Side-chain replacements in an antibody Fv against a helix-turn-helix protein

The starting design was an antibody Fv set against the helices and a connecting loop of a sigma factor-like helix-turn-helix DNA-binding protein from Metamycoplasmataceae, possibly just one domain of it. All structures and effects on binding here were computed, not measured.

Target: MKNKNTSLELREEYIKVFQKYSHVLTQNQYQIFHLYYIEDLSLSEIANILATTRANVHDTLTKARNNLKPFLFIE

Starting design: VH: QVQLVESGGGVVQPGGSLRLSCAASGFTFNWYGMHWVRQVPGKGLEWVAIIFAVGSIIYYADSVQGRFTISRDNSKKTLFLRMNSLRAEDTAVYYCAKRYLGRSHIDYWGQGTLVTVSS VL: DIQMTQSPSTLSASVGDRVTITCRASQGNISSLAWYQQKPGKAPKLLIYKASNLQSGVPSRFSGSGSGTEFTLTITSLQPEDFATYYCQQHSYIATFGQGTKVEIK

Here is the predicted structure of the unmutated complex.
């Protein structure tokens, strides 16, 4: 069934699939996804913490989401 | 249910050291950032330190930087605070506190353990 | 570093009163603000997160509002169990508490 169109519901769904399917992520994707979704840090905060750019954090997060997308809304 | 139980408080002389422990249960400990927060009896809350679950990421309040060390043992589900070079102003109840999954606020606090620094 | 200042520091009120507590940040764009209640001898309890979201199990007479640098906690009809000290907290990875507001019986 198609999910609701609220961004809060989508965020919570990504957290659920991460808990089950995080093994599909690279180590870098895992770390950045965890800091963003589990620890609720901004892209800029993560960039500072990991000594990288906001753009790199954004790109890595996008790749992590894409790897988790096939598992959204399963059962 | 989530439980956080602090221990290791007591009376210590200025310049002394003390190690606090916080035993955690009822949640997946290694997914959550953890805080220490303190409160002088009858006064307000003062944040002390944070340790995240990933990346060995640690931050301290300016007032304790260089004297206190936060650490965690994920296999024992235990948070620690080693306090060195203790001063009278470190006298407080020390709380262990858990971050909420997917958010940055604190959802559970321990009961606290009292540290008294006096001669 | 962000400073959080609450006002008033102490507030006297009667049962049934409407109470408002203000929390102000020293600089802008607070992304997450929480309110806690603490009774003597007890650990703090979460009431409100992200400025306006009511924590599960908290009575609906509690509400939060605000954005940017100014936030309020409102109790619309004060009850005997609401006499306590209230703290705001800004958080990211560095947590900053306001100094507290004690709500006392008049």
């Amino acid at each position: 069934m198609k999910n609701k169109n609220t961004s809060l519901e989508l965020r919570e769904e990504y957290i659920k699939v991460f808990q089950k399917y995080s093994h599909v992520l690279t180590q870098n994707q895992y770390q950045i996804f965890h800091l963003y979704y589990i620890e609720d840090l901004s892209l800029s905060e993560i960039a500072n913490i990991l000594a990288t750019t906001r753009a790199n954090v954004h790109d890595t997060l996008t790749k992590a989401r894409n790897n988790l997308k096939p598992f959204l809304f399963i059962e | 249910q989530v439980q956080l139980v602090e221990s290791g408080g007591g009376v210590v002389q200025p310049g002394g050291s003390l190690r606090l422990s916080c035993a955690a249960s009822g949640f997946t400990f290694n997914w959550y950032g953890m805080h220490w927060v303190r409160q002088v009896p009858g006064k307000g809350l003062e944040w002390v330190a944070i340790i995240f679950a990933v990346g060995s990421i640690i931050y301290y309040a300016d007032s304790v930087q260089g004297r206190f060390t936060i650490s965690r043992d994920n296999s024992k589900k235990t948070l620690f605070l080693r306090m060195n070079s203790l001063r009278a102003e470190d006298t407080a109840v020390y709380y262990c506190a858990k971050r909420y999954l997917g958010r940055s606020h604190i959802d559970y606090w321990g009961q606290g353990t009292l540290v008294t620094v006096s001669s | 570093d962000i400073q959080m200042t609450q006002s008033p520091s102490t507030l006297s009120a009667s049962v049934g009163d409407r109470v408002t507590i203000t929390c102000r940040a020293s600089q802008g764009n607070i992304s997450s603000l929480a309110w806690y209640q603490q009774k003597p001898g007890k650990a703090p309890k979460l009431l409100i997160y992200k400025a306006s979201n009511l924590q599960s199990g908290v009575p609906s007479r509690f509400s939060g509002s605000g954005s940017g640098t100014e936030f309020t906690l409102t109790i619309t009809s004060l009850q005997p169990e609401d006499f306590a000290t209230y703290y705001c907290q800004q958080h990211s990875y560095i947590a900053t508490f306001g100094q507290g507001t004690k709500v006392e019986i008049k």

H: and L: mark the binder's heavy and light chains, unprefixed residues are the target's, and numbering is sequential along each chain. At the start, H:Arg99 formed a salt bridge with Glu39, which also met H:Gly33 and H:Phe52. In CDR-H3, H:Leu101 lay against Ile15 and Ile38, H:Gly102 bonded to the Ile38 backbone, and H:Arg103 paired with Glu12. H:Trp31 touched Gln19 and His34, while H:Val54 and H:Ile57 together covered His34, Leu35 and Ile49. On the light chain, L:Lys50 paired with Asp40, L:Ser92 bonded to Glu45, and L:Tyr93 rested on Glu45 and Ile49.

Trial 1. Applied to this binder, H:F52Y+H:G102A was predicted to be highly detrimental to binding. H:Phe52 in CDR-H2 had touched Glu39 and Leu41, and H:Gly102 had shared a backbone hydrogen bond with Ile38. The variant could not be placed reliably on the target, so there were no new contacts to explain the loss.

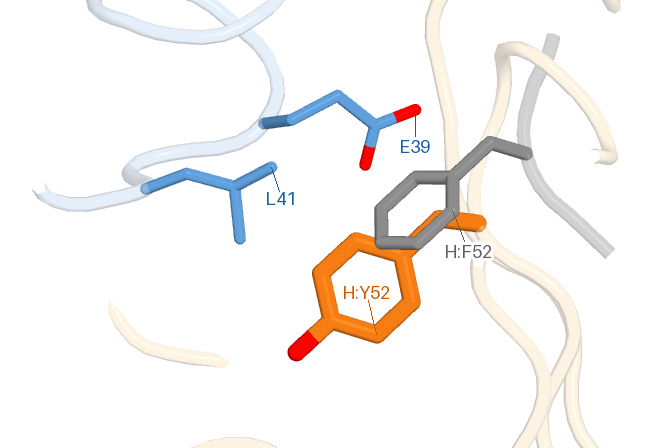
H:F52Y near Glu39 and Leu41, with the old side chain gray, the new one orange and target residues blue. The close-ups each come from a single predicted structure, whose polar contacts are dashed; the text counts only contacts that most of the models share.

Trial 2. Introducing H:G33S gave essentially no shift in predicted binding. This CDR-H1 position kept its backbone hydrogen bond to Glu39, and the serine hydroxyl added another. A small polar side chain apparently fitted, but the extra bond brought no evident gain.

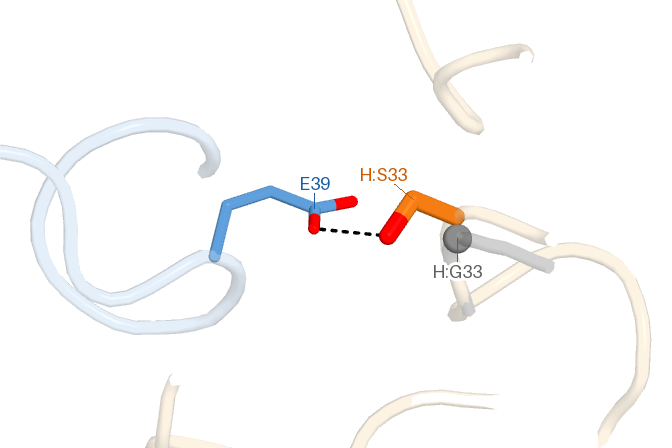
H:G33S beside Glu39.

Trial 3. H:F52Y alone left predicted binding about level with the running best. The tyrosine kept Glu39 and Leu41 and reached Leu35, while L:Ser92 and L:Tyr93 lost touch with Glu45. Since the added hydroxyl was tolerated, the loss in trial 1 probably came from H:G102A or from the combination.

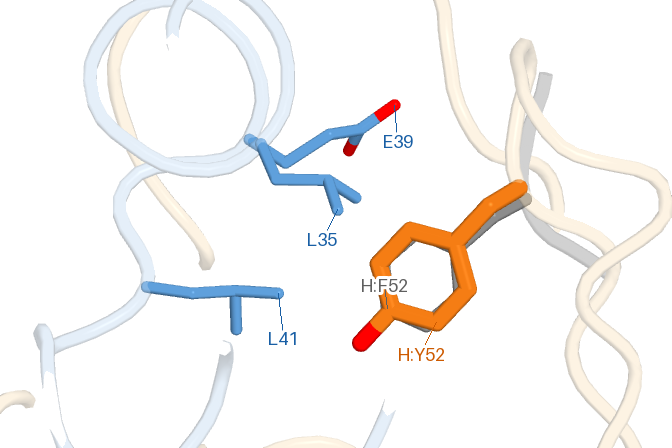
H:F52Y with Leu35, Glu39 and Leu41.

Trial 4. After H:W31I+H:S104R, the modelled interface was plausibly more stable, and this became the running best. H:Ile31 preserved the tryptophan's Gln19 contact and backbone bond to His34. In CDR-H3, H:Ser104 had only grazed Glu39 and Asp40, whereas arginine bonded to the Asp40 backbone, lay along Asp40 and Leu41, and formed a salt bridge with Glu45. L:Lys50 and L:Ser92 gave up their bonds to those acids. A long cation suited this acidic patch, though the trial did not separate the two replacements.

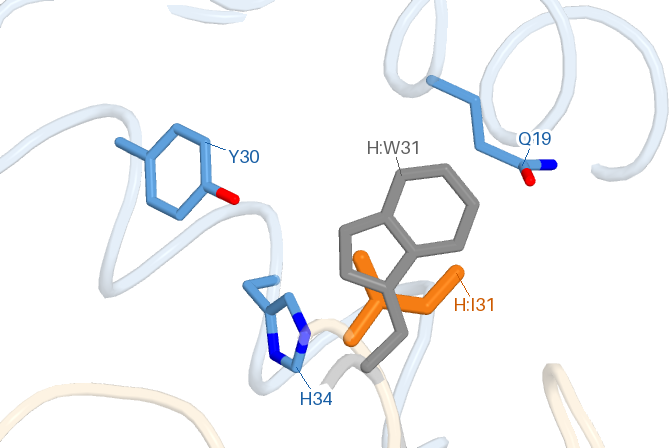
H:W31I with Gln19, Tyr30 and His34.

Trial 5. Under H:V54A+H:G55L, the interface was predicted to become weaker. In CDR-H2, H:Val54 had nestled against Tyr30, His34 and Leu35, and alanine no longer reached Tyr30. H:Leu55 leaned on Gln31, which glycine had scarcely met. The new contact may not have repaid the thinner hydrophobic packing next door.

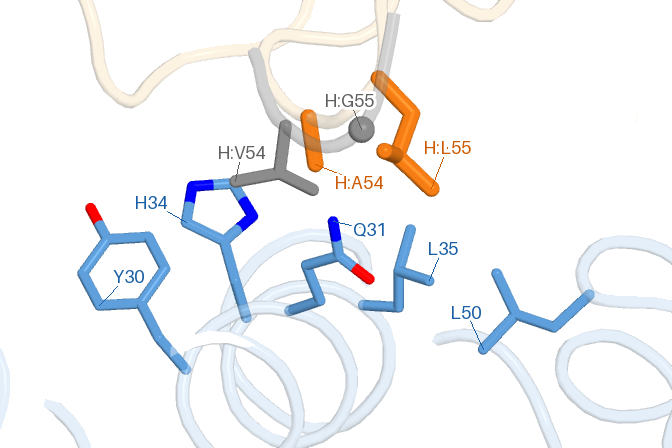
H:V54A+H:G55L with Tyr30, Gln31, His34, Leu35 and Leu50.

Trial 6. H:T28N+H:Y100G was predicted to benefit binding, and both replacements were carried forward. Neither threonine nor asparagine at H:28 in CDR-H1 held a lasting target contact, and H:100 in CDR-H3 only brushed Ile38 before and after. H:Arg104 lost its Leu41 contact. The contacts did not explain the gain, although glycine might have let CDR-H3 settle more easily.

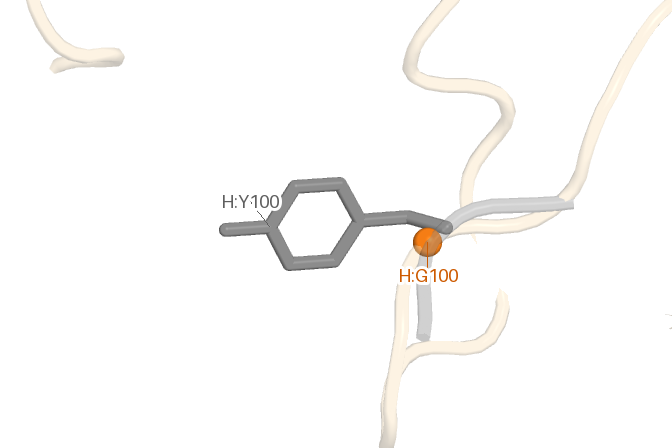
H:Y100G, with no target residue close enough to be drawn.

Trial 7. Introducing H:R104G brought a decline in predicted binding. The Glu45 salt bridge and the hold on Asp40 disappeared, leaving glycine barely within reach of the target. L:Lys50 and L:Ser92 resumed their bonds and H:Tyr59 met Ile49, but these did not compensate. This isolated the arginine's value, probably its combination of reach and charge.

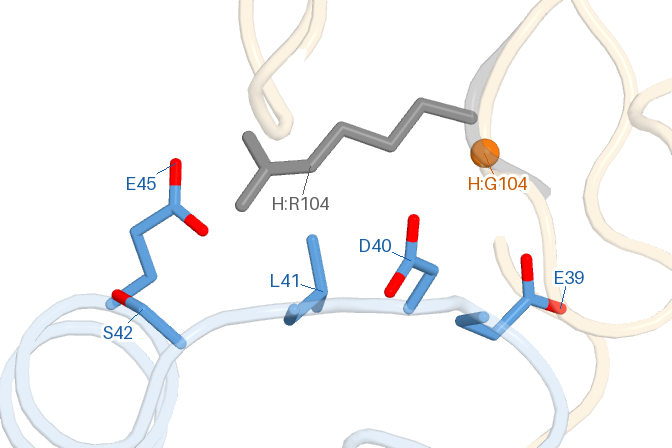
H:R104G with Glu39, Asp40, Leu41, Ser42 and Glu45.

Trial 8. H:G33L was a predicted regression from the running best. Leucine kept the backbone bond to Glu39 and pressed its side chain against that residue, while H:Arg104 regained Leu41. Unlike serine, it put nonpolar bulk beside a carboxylate, which may have crowded the acid or shielded it from water.

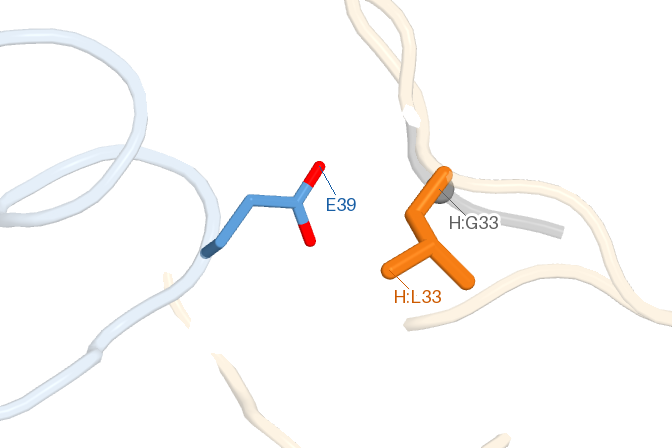
H:G33L against Glu39.

Trial 9. After H:R103I+L:H91G, the modelled interface was plausibly as stable as before, and the running best stood. Isoleucine gave up the Glu12 salt bridge and only skimmed Asp40, and L:91 in CDR-L3 had no steady contact in either form. The H:Ile31 contact with Gln19 and the H:Gly102 bond to Ile38 also went, while L:Lys50 and L:Ser92 re-engaged Asp40 and Glu45. Losses and gains may have balanced.

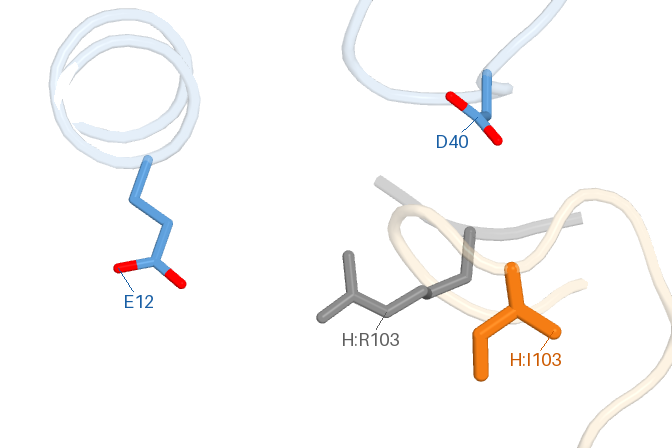
H:R103I with Glu12 and Asp40.

Trial 10. Under H:Y32N, the interface was predicted to become stronger, making this the running best. Both tyrosine and asparagine at this CDR-H1 position made only glancing contact with Glu39, but neighbouring H:Ile31 now reached Ile38. The benefit was probably indirect, with the smaller residue letting the loop sit closer to that hydrophobic side chain.

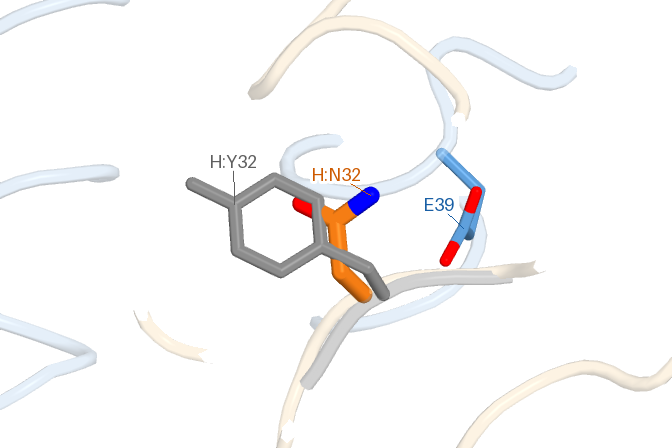
H:Y32N near Glu39.

Trial 11. Applied to the new running best, H:N28Y was predicted to be detrimental to binding. Asparagine had only just reached Gln19, and tyrosine did no more. The ring gained nothing at this edge of the interface, but the contacts did not show why it cost anything.

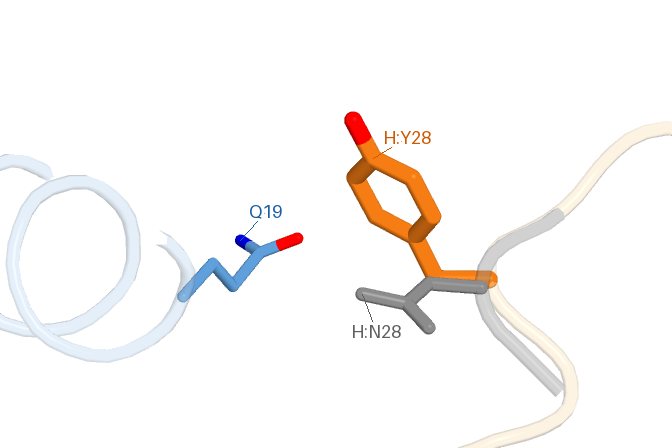
H:N28Y near Gln19.

Trial 12. Introducing H:G102S lowered predicted binding. Serine kept the backbone bond to Ile38 and added hydrogen bonds to Arg11 and the Tyr37 backbone, while H:Arg103 lost Glu12. With the alanine of trial 1 in mind, this suggested that the loop preferred glycine's conformational freedom, even over extra hydrogen bonds.

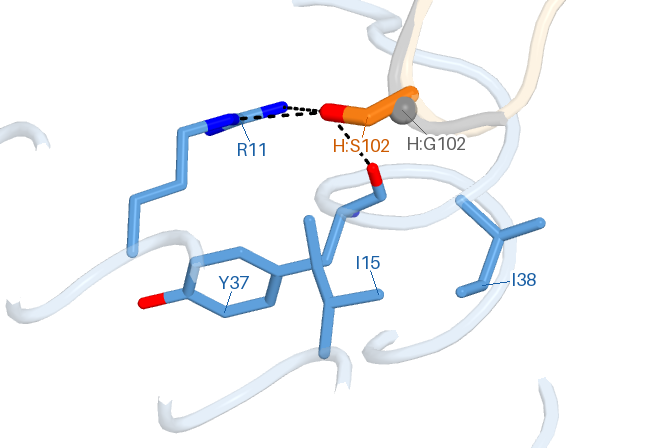
H:G102S with Arg11, Ile15, Tyr37 and Ile38.

Trial 13. H:G102S+L:Y93R was a large predicted regression from the running best. The serine behaved as before, again with loss of the Glu12 salt bridge, and H:Arg104 picked up Leu41. In CDR-L3, L:Tyr93 had covered Leu41, Glu45 and Ile49 and hydrogen-bonded to Asn48, whereas arginine found no stable partner. The drop beyond trial 12 implicated the lost ring, which suited this partly hydrophobic surface.

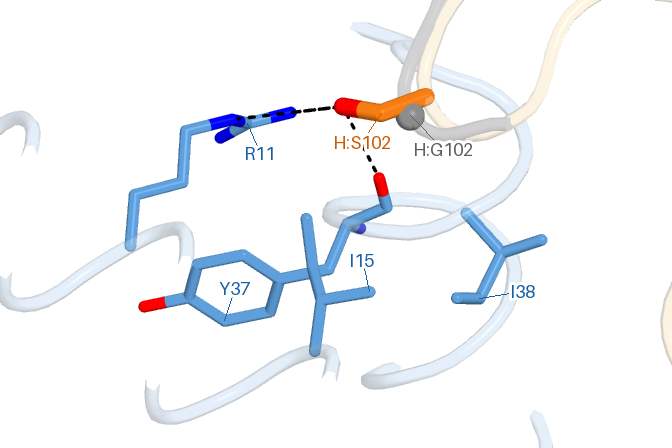
H:G102S from this pair, with Arg11, Ile15, Tyr37 and Ile38.

Trial 14. After H:I31L+H:R104L, the modelled interface was plausibly far less stable. H:Ile31 had touched Gln19, His34 and Ile38, and H:Arg104 had held Asp40 and Glu45. No dependable bound arrangement emerged. Leucine could not form the Glu45 salt bridge, a likely cost given trial 7, but the altered branching at H:31 may also have mattered.

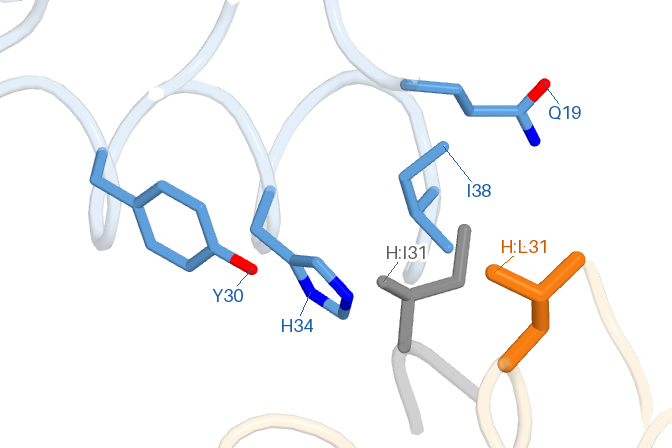
H:I31L with Gln19, Tyr30, His34 and Ile38.

Trial 15. Under H:G55L+H:R103G, the predicted interface became neither stronger nor weaker, and neither replacement was kept. H:Leu55 again met Gln31. Removing H:Arg103 removed both attraction to Glu12 and an unfavorable approach to Arg11, which may have cancelled, though L:Lys50 now neared Arg11. H:Phe52 and H:Arg104 gained Leu41, while H:Ile31 lost Ile38 and H:Leu101 lost Ile15. Tolerance of H:Leu55 here cast suspicion on H:V54A in trial 5.

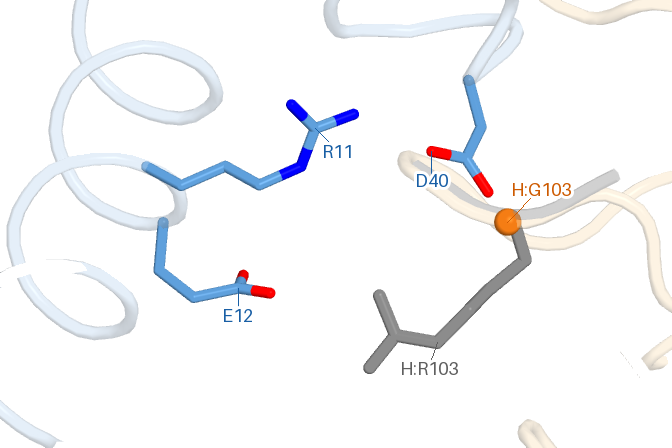
H:R103G with Arg11, Glu12 and Asp40.

Trial 16. H:G100S+L:K50P was predicted to be roughly neutral for binding and was not carried forward. Serine, like glycine, only brushed Ile38. L:Lys50 in CDR-L2 had by now been marginal to Asp40, so proline had little contact to lose. H:Phe52 gained Leu41, while H:Ile31 lost Ile38 and L:Tyr93 lost its Asn48 bond.

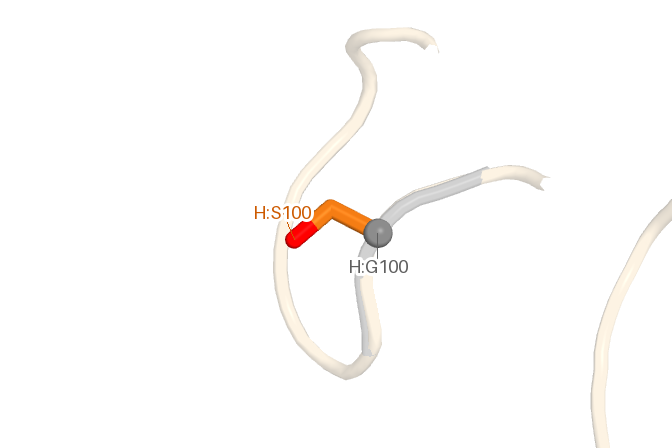
H:G100S, with no target residue near enough to be shown.

Trial 17. Introducing H:N28F+H:V54I produced a decline in predicted binding. Phenylalanine settled against Gln19, but H:Ile54 kept only Gln31 and His34, losing the valine's contacts with Tyr30 and Leu35. Either replacement could have been responsible, since an aromatic at H:28 had already fared poorly and isoleucine seemed to fit less snugly than valine.

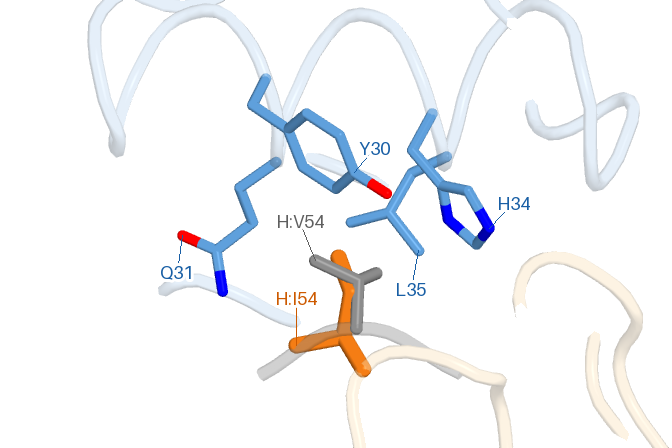
H:V54I with Tyr30, Gln31, His34 and Leu35.

Trial 18. H:G33K+H:G100S was a large predicted regression from the running best. H:Gly33 had bonded to Glu39 and H:Gly100 had skirted Ile38, but the variant yielded no trustworthy complex. Because H:Ser100 was tolerated in trial 16, lysine was the likelier cause. Despite its complementary charge, it may have been too large for the space by Glu39.

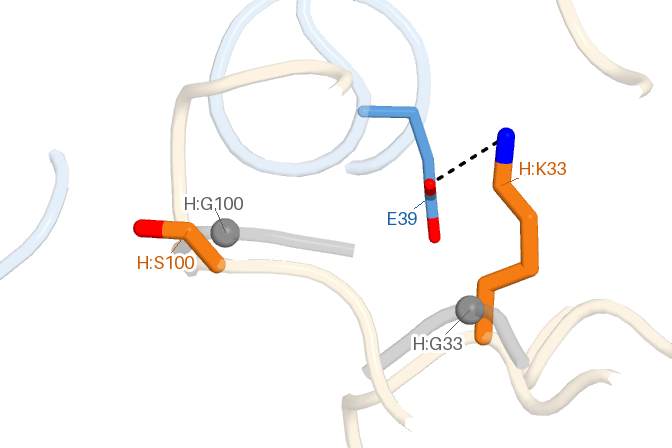
H:G33K+H:G100S near Glu39.

The best design overall came from trial 10 and carried H:T28N+H:W31I+H:Y32N+H:Y100G+H:S104R. It was predicted to bind far better than the start, with a confidently modelled interface.

Final design: VH: QVQLVESGGGVVQPGGSLRLSCAASGFNFNINGMHWVRQVPGKGLEWVAIIFAVGSIIYYADSVQGRFTISRDNSKKTLFLRMNSLRAEDTAVYYCAKRGLGRRHIDYWGQGTLVTVSS VL: DIQMTQSPSTLSASVGDRVTITCRASQGNISSLAWYQQKPGKAPKLLIYKASNLQSGVPSRFSGSGSGTEFTLTITSLQPEDFATYYCQQHSYIATFGQGTKVEIK

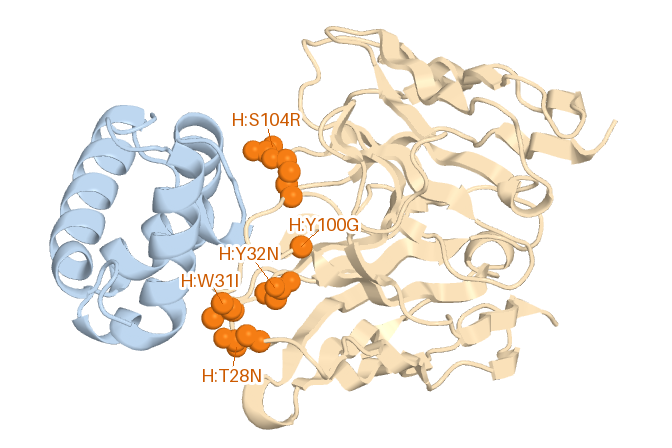
The final complex, with the target pale blue, the binder pale orange and side chains that differ from the start as orange spheres.

The predictions favored a binder that met the acidic stretch of Glu39, Asp40 and Glu45 with arginines: H:Arg104, supported by direct comparison with glycine, and H:Arg99, which was never varied. Around these, they favored an aromatic at L:93 over Leu41 and Ile49, phenylalanine or tyrosine at H:52, and valine at H:54 against Tyr30, His34 and Leu35. H:Ile31 and the untested H:Ile57 and H:Leu101 supplied further hydrophobic contact. Positions close to the target needed to stay small, with glycine or serine at H:33 and glycine at H:102. Asparagine was preferred to tyrosine at H:28 and H:32, and H:100 accepted glycine or serine, while the charges at H:103 and L:50 appeared dispensable. The changes to avoid were bulk at H:33, a side chain at H:102, a ring at H:28, and loss of H:Arg104 or L:Tyr93.